# Remodelling a nanobody interface on an HMA domain-containing protein

A lone aspartate, set beside a phenylalanine in a helix, supplied the only acidic side chain at an otherwise loop-rich site. The target was an HMA domain-containing protein from unclassified Elusimicrobiota, and the binder was a 126-residue nanobody. All structures and binding outcomes were computed, and none was measured.

Target: MLGGMNLTALALFACLAAPVGAAPDVKDYAKLPPGRYSIEIQGMLSTICARAISAQWSTIPEVEKAAVDFDKGLAVVTIRIDKTLKVSVLRKALKQAERTANLGATYDLRDIHYLPYL

Starting nanobody: QVQLVESGGGPVEAGGSLRLSCAASGRTRSINFFAWFRQAPGKEREFLSVLLWSRDRTSIADSVKGRFTMSRDPAKITVYLQMNGLKPEDTAVYYCAAARPSEYFRVRSVADYYDWGQGTQVTVSS

Predicted complex (target, then binder):
Amino acid sequence: MLGGMNLTALALFACLAAPVGAAPDVKDYAKLPPGRYSIEIQGMLSTICARAISAQWSTIPEVEKAAVDFDKGLAVVTIRIDKTLKVSVLRKALKQAERTANLGATYDLRDIHYLPYL
Amino acid sequence: QVQLVESGGGPVEAGGSLRLSCAASGRTRSINFFAWFRQAPGKEREFLSVLLWSRDRTSIADSVKGRFTMSRDPAKITVYLQMNGLKPEDTAVYYCAAARPSEYFRVRSVADYYDWGQGTQVTVSS
């Protein structure tokens, strides 16, 4: 069978079979195990938005690092080893970032993709 | 000067849909935000949506999220408001507004928009 070679290849095939993430909201009960994630963020209308989101997400105990790229509308979030983070916690902190930025913009997260390398 | 002309309003039955257009002309090069507001009789203007022109990014008011969407046609310097699932409570004059770049621009504040259209009436019957 495709044992040793297939561990990485089978994981890649399973990752390629992941749902097309174009439309549906990411479920609040979904959990993110340790690792790096690319997260699409809608609604950032200035760099103040990106700074506010990065600051709020970085206060989450399970989050090792949250880097938000205003120009790409994306964040890279690293979940600490031995931790699991619910998406609902990210959404709650996102709403807090709306208040701290205080520009009237509203944010939503969309596609979350695990980054299996780097 | 910038001129904003709204169109696409009119009567519609409850549950129906309309698409409003706002065409910008004149000195449009410095505009970075377009917004939709509405005003029902006897009420203050209500923020509906804003579009950051340079990035084609939008934000929608919670009261209409899921029913209204904002979009643009950059070739025509035009923004749209697609309104679905219309209710009698959506009856109002709908206004387009535009603003220049500012880092601290408050997207929901009427006072921060200096260029306004004349408005288009939307009337939703029961």

Numbering ran sequentially along each chain, without an antibody scheme. Every mutation was in the nanobody, and the contact partners named belong to the target. Each mutant was made from and compared with the current lead, initially the starting nanobody.

## R106L

Leucine replaced R106 in CDR3, which had hydrogen-bonded to the backbone of target N102. The swap was predicted to leave a weaker binder. No reliable pose emerged, but leucine's side chain cannot donate a hydrogen bond, which may have contributed.

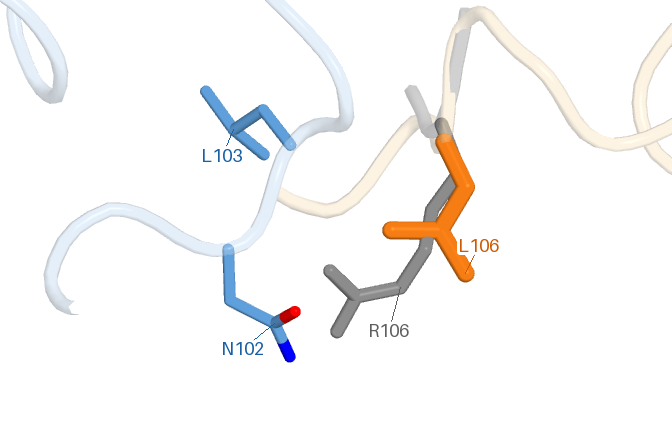
R106L near target N102 and L103, with the old side chain gray, the new one orange and target residues blue. The close-ups each come from a single predicted structure, whose polar contacts are dashed; a bond that most other predictions lack is treated as absent in the text.

## R55N

Asparagine replaced R55 in CDR2, the salt-bridge partner of target D71. The nanobody was expected to bind far less tightly. Its placement was uncertain, but a short, neutral amide presumably could not replace the charge pairing.

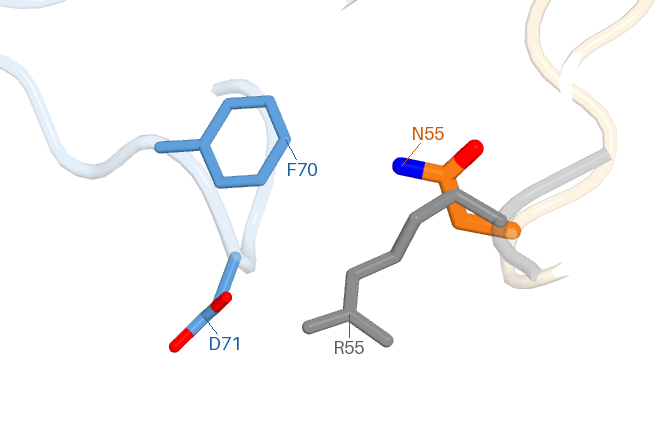
R55N laid onto the current lead's pose, near target F70 and D71.

## Y104F

Y104F removed the hydroxyl from a CDR3 tyrosine that rested against target I48. The variant was predicted to bind less strongly. Without a dependable model of the complex, the contacts offered no explanation.

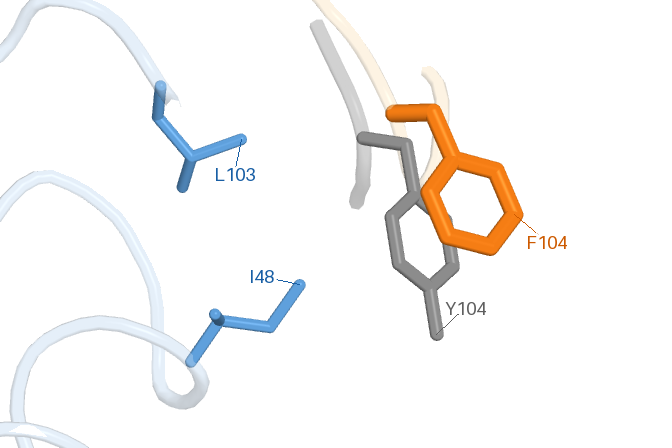
Y104F near target I48 and L103.

## Y104I

Isoleucine next replaced the same tyrosine against target I48. This was predicted to leave about as good a binder, and the current lead was retained. I104 only grazed I48, suggesting that close packing there was dispensable.

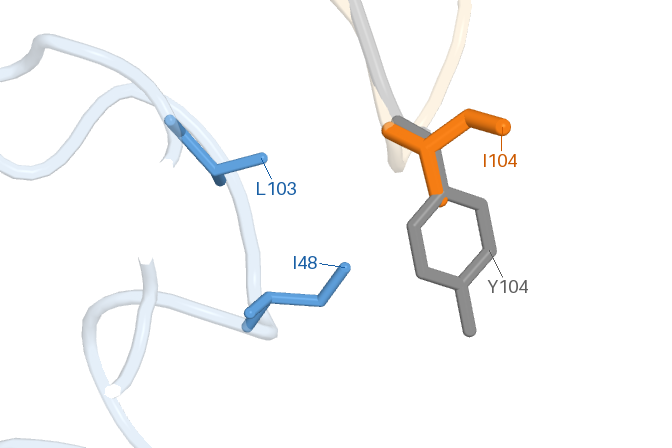
Y104I near target I48 and L103.

## L52D+E103N+V107F

In L52D+E103N+V107F, two of the original residues, L52 in CDR2 and V107 in CDR3, lay against target L45. V107 also touched G104 and shared a backbone hydrogen bond with target L103, while the nanobody's E103 merely brushed I48 and L103. Modelled binding became far less tight, with no trustworthy pose. A charge beside hydrophobic L45 or crowding by phenylalanine could have been responsible, but the mutations were not separated.

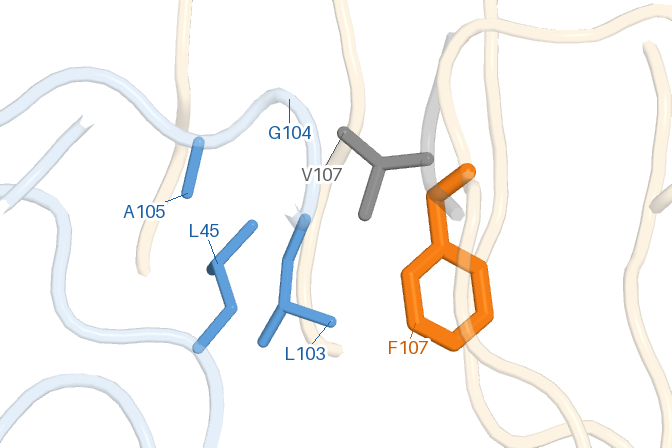
V107F laid onto the current lead's pose, near target L45, L103, G104 and A105.

## R55S

Serine took the place of the arginine paired with target D71. This variant was expected to bind less strongly. Its pose was unresolved, although serine plausibly lacked both the reach and the charge to engage the aspartate.

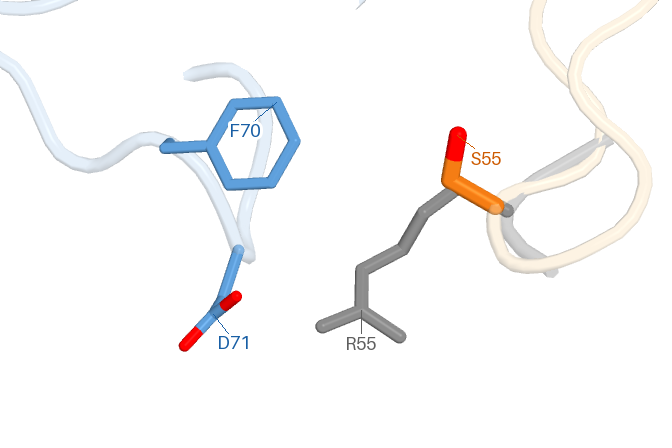
R55S laid onto the current lead's pose, near target F70 and D71.

## L52Y

Tyrosine replaced the CDR2 leucine that sat against target L45. Swapping it in gave a much weaker binder in the predictions. The complex could not be modelled confidently; the larger, more polar side chain may have fitted poorly beside L45.

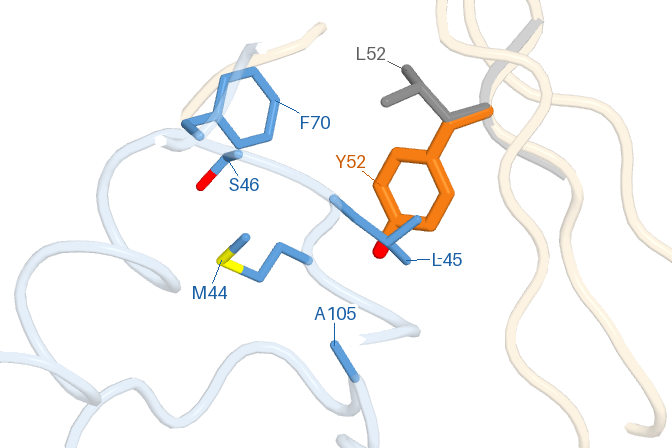
L52Y laid onto the current lead's pose, near target M44, L45, S46, F70 and A105.

## R55G

R55G removed the side chain that reached target D71. The nanobody was predicted to bind far less tightly. No reliable arrangement was found, and loss of the salt bridge, perhaps with added loop flexibility, was the likely cause.

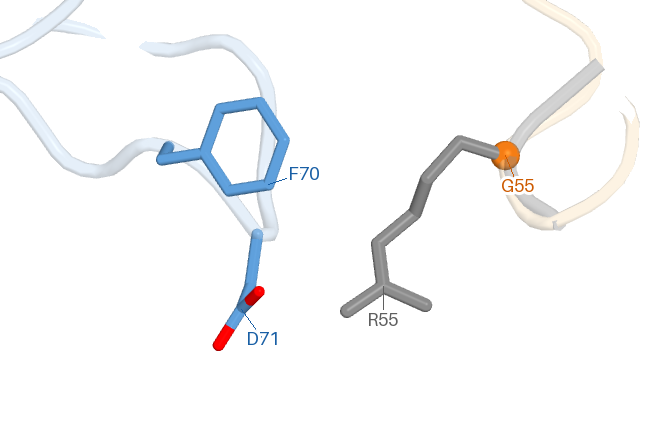
R55G laid onto the current lead's pose, near target F70 and D71.

## R106H

Histidine replaced the arginine bonded to the backbone of target N102. The variant was predicted to bind more strongly and became the current lead. H106 lay against N102, L103 and G104, suggesting that a compact, polar ring suited this loop. Elsewhere, the nanobody's F33 gained contact with L45, its Y104 left I48, and its K65 no longer sat near the like-charged target K95.

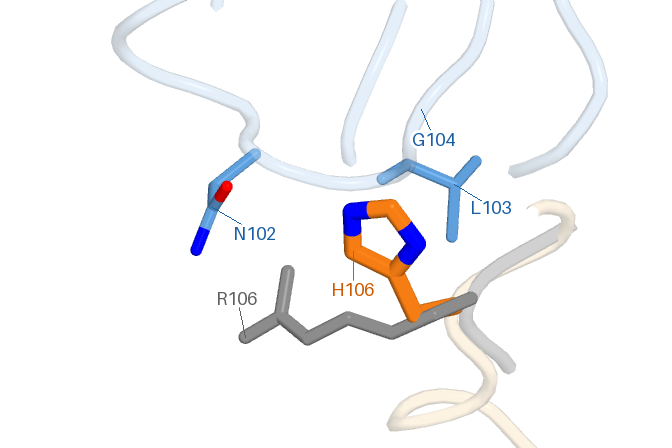
R106H near target N102, L103 and G104.

## H106N

Asparagine replaced the new histidine along target N102, L103 and G104. The exchange was expected to leave a weaker binder. N106 only skimmed those residues, implying that polarity without the ring's surface was insufficient.

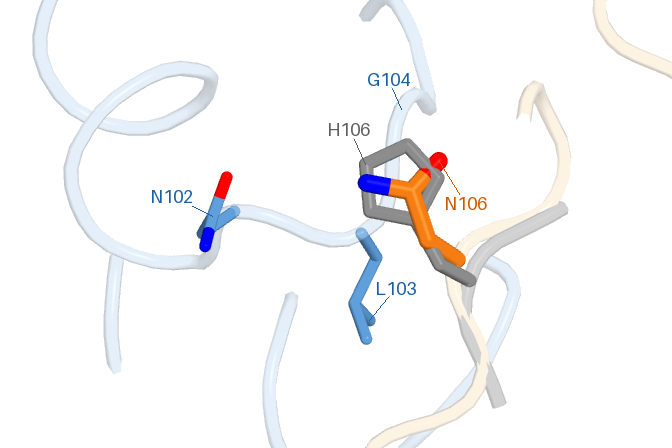
H106N near target N102, L103 and G104.

## N32D+A99I+H106R

N32D+A99I+H106R altered two residues without stable target contacts, in CDR1 and CDR3, and the histidine lying along target N102 to G104. Computed binding was far less tight, and the pose was uncertain. Losing the ring probably contributed, although the other mutations could have shared responsibility.

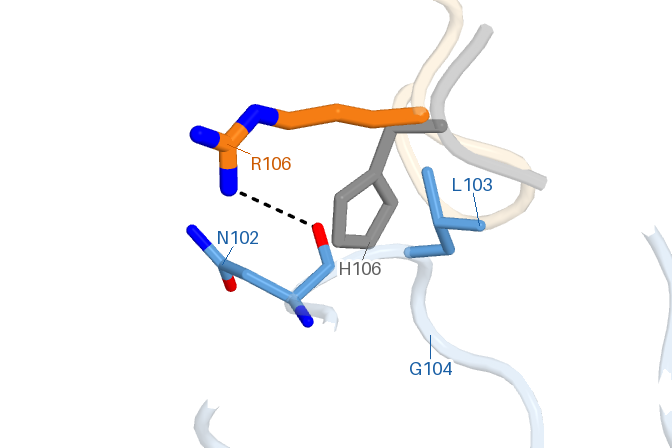
H106R near target N102, L103 and G104.

## S59N

Asparagine replaced S59 in CDR2, which had hydrogen-bonded to the backbone and side chain of target T106. The variant was predicted to bind far more strongly, and S59N joined R106H in the current lead. N59 kept those bonds, added one to the G43 backbone and nestled against L45, A105 and T106. The longer amide apparently bridged two target loops, reaching a backbone group that serine had not.

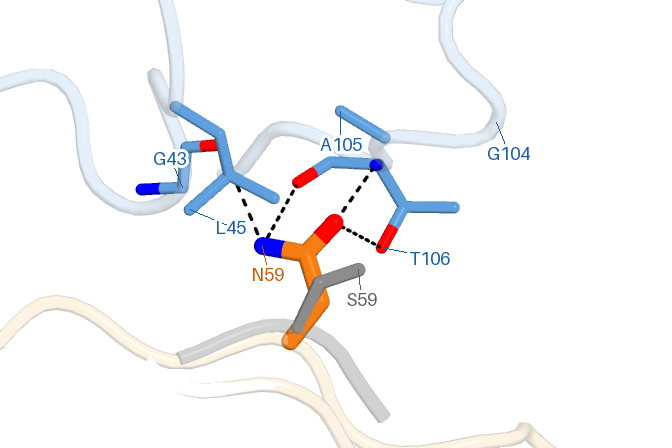
S59N near target G43, L45, G104, A105 and T106.

## R108T

Threonine replaced R108 in CDR3, which leaned on target G104 and hydrogen-bonded to its backbone. The swap was predicted to leave a weaker binder. T108 scarcely reached G104, and the nanobody's N59 lost its packing with A105. Threonine was probably too short for this position.

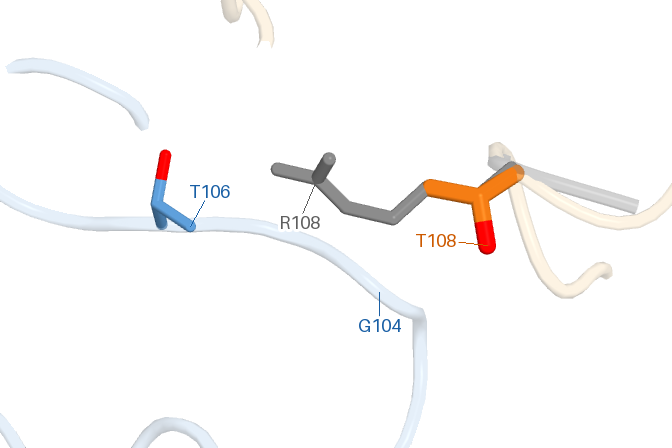
R108T near target G104 and T106.

## R55G in the S59N+R106H background

Glycine again replaced the arginine paired with target D71. The nanobody was expected to bind far less tightly. G55 made no persistent contact, suggesting that the gains elsewhere had not made the salt bridge dispensable.

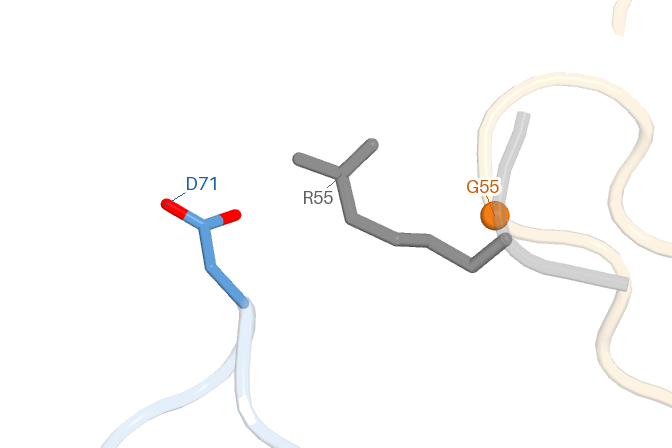
R55G near target D71.

## R55K+S102R+D112F

R55K+S102R+D112F changed the partner of target D71 and two CDR3 residues without stable target contacts. The variant was predicted to bind more strongly, and all three mutations entered the current lead. K55 preserved the salt bridge while packing against F70 and D71, whereas R102 and F112 made no lasting contact. The nanobody's F105 gained packing with target L103 as V107 lost it. Lysine plausibly combined charge with a closer fit, but its contribution was not isolated.

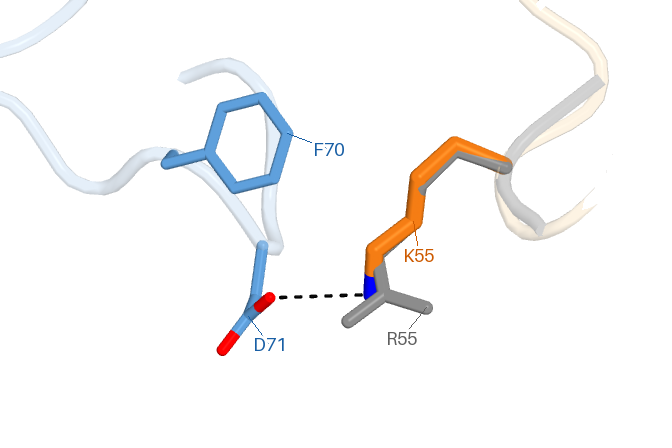
R55K near target F70 and D71.

## H106T

Threonine replaced H106, which by then rested on target L103 and G104 and hydrogen-bonded to the G104 backbone. This was expected to leave a weaker binder. T106 retained only the L103 contact, while the nanobody's F33 and F105 lost their packing with L45 and L103, respectively. The ring may therefore have helped seat other parts of the interface.

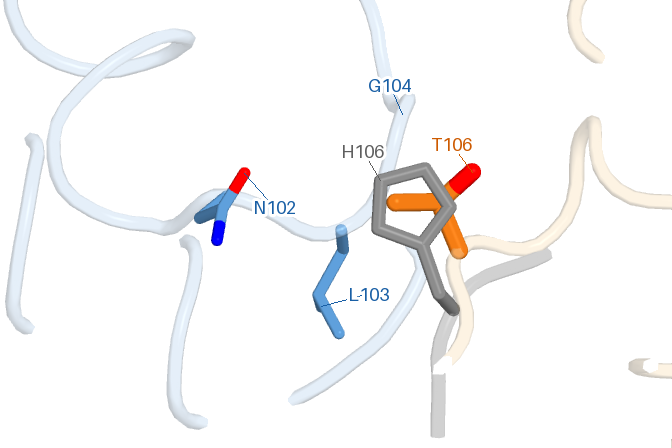
H106T near target N102, L103 and G104.

## F33W

Tryptophan replaced the CDR1 phenylalanine that touched target L45. The nanobody was predicted to bind less tightly. W33 still lay against L45, so the contacts did not explain the difference.

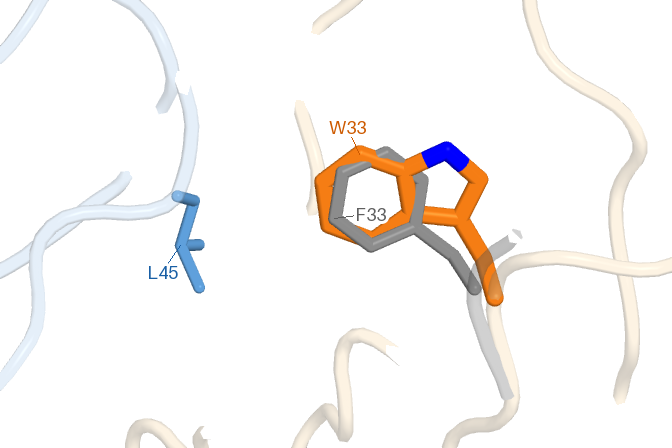
F33W near target L45.

## K55R+A99L+H106N

K55R+A99L+H106N changed the lysine against target F70 and D71, an alanine without stable contacts, and the histidine against L103 and G104. The variant was expected to bind less strongly. R55 kept the salt bridge but lost F70, N106 packed only against L103, and L99 remained unengaged. The result agreed with that of H106N alone, although any of the three could have contributed.

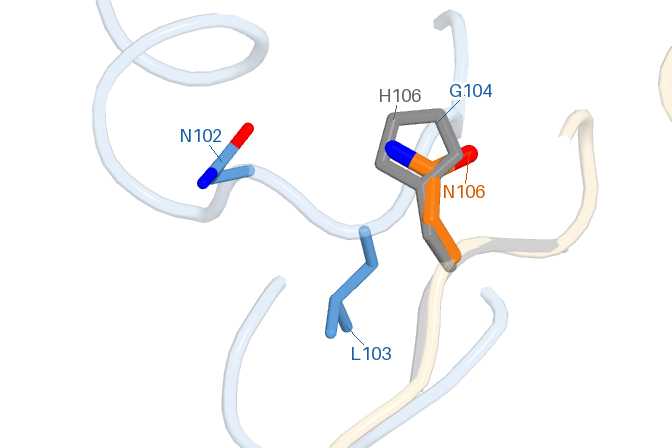
H106N near target N102, L103 and G104.

## R55K+S59N+S102R+R106H+D112F

The best design overall carried these five mutations. It was predicted to bind far more strongly than the starting nanobody, through a confidently modelled interface.

Final nanobody: QVQLVESGGGPVEAGGSLRLSCAASGRTRSINFFAWFRQAPGKEREFLSVLLWSKDRTNIADSVKGRFTMSRDPAKITVYLQMNGLKPEDTAVYYCAAARPREYFHVRSVAFYYDWGQGTQVTVSS

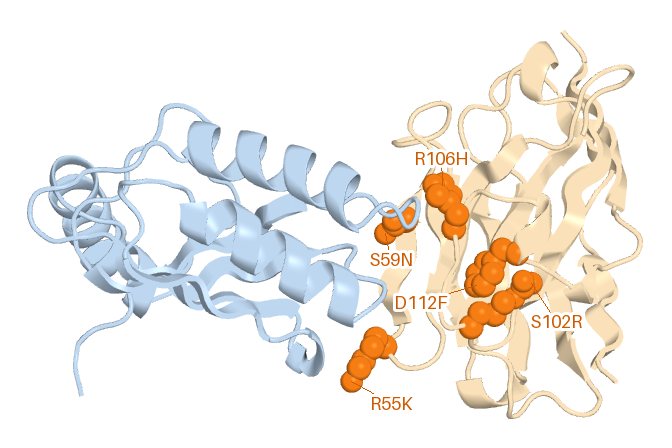
The final complex, with the target pale blue, the nanobody pale orange and side chains differing from the start as orange spheres.

The predictions favored a binder that engaged the target's helix and both neighboring loops. In CDR2, this meant a long, positive side chain at 55 opposite D71, and asparagine at 59 linking the G43 and T106 backbones. The nanobody's R57 bonded to the backbones of M44, F70 and D71, but was never varied. Target L45 was met by the hydrophobic F33, L52 and V107, while the loop around L103 and G104 was best served by histidine at 106 and arginine at 108, with F105 alongside.

The predictions disfavored short, neutral residues at 55, larger aromatics at 33 or 52, threonine at 108, and every tested alternative to histidine at 106. Overall, they favored a preserved charge pair, close packing around L45 without added bulk, and polar side chains able to reach the target's backbone.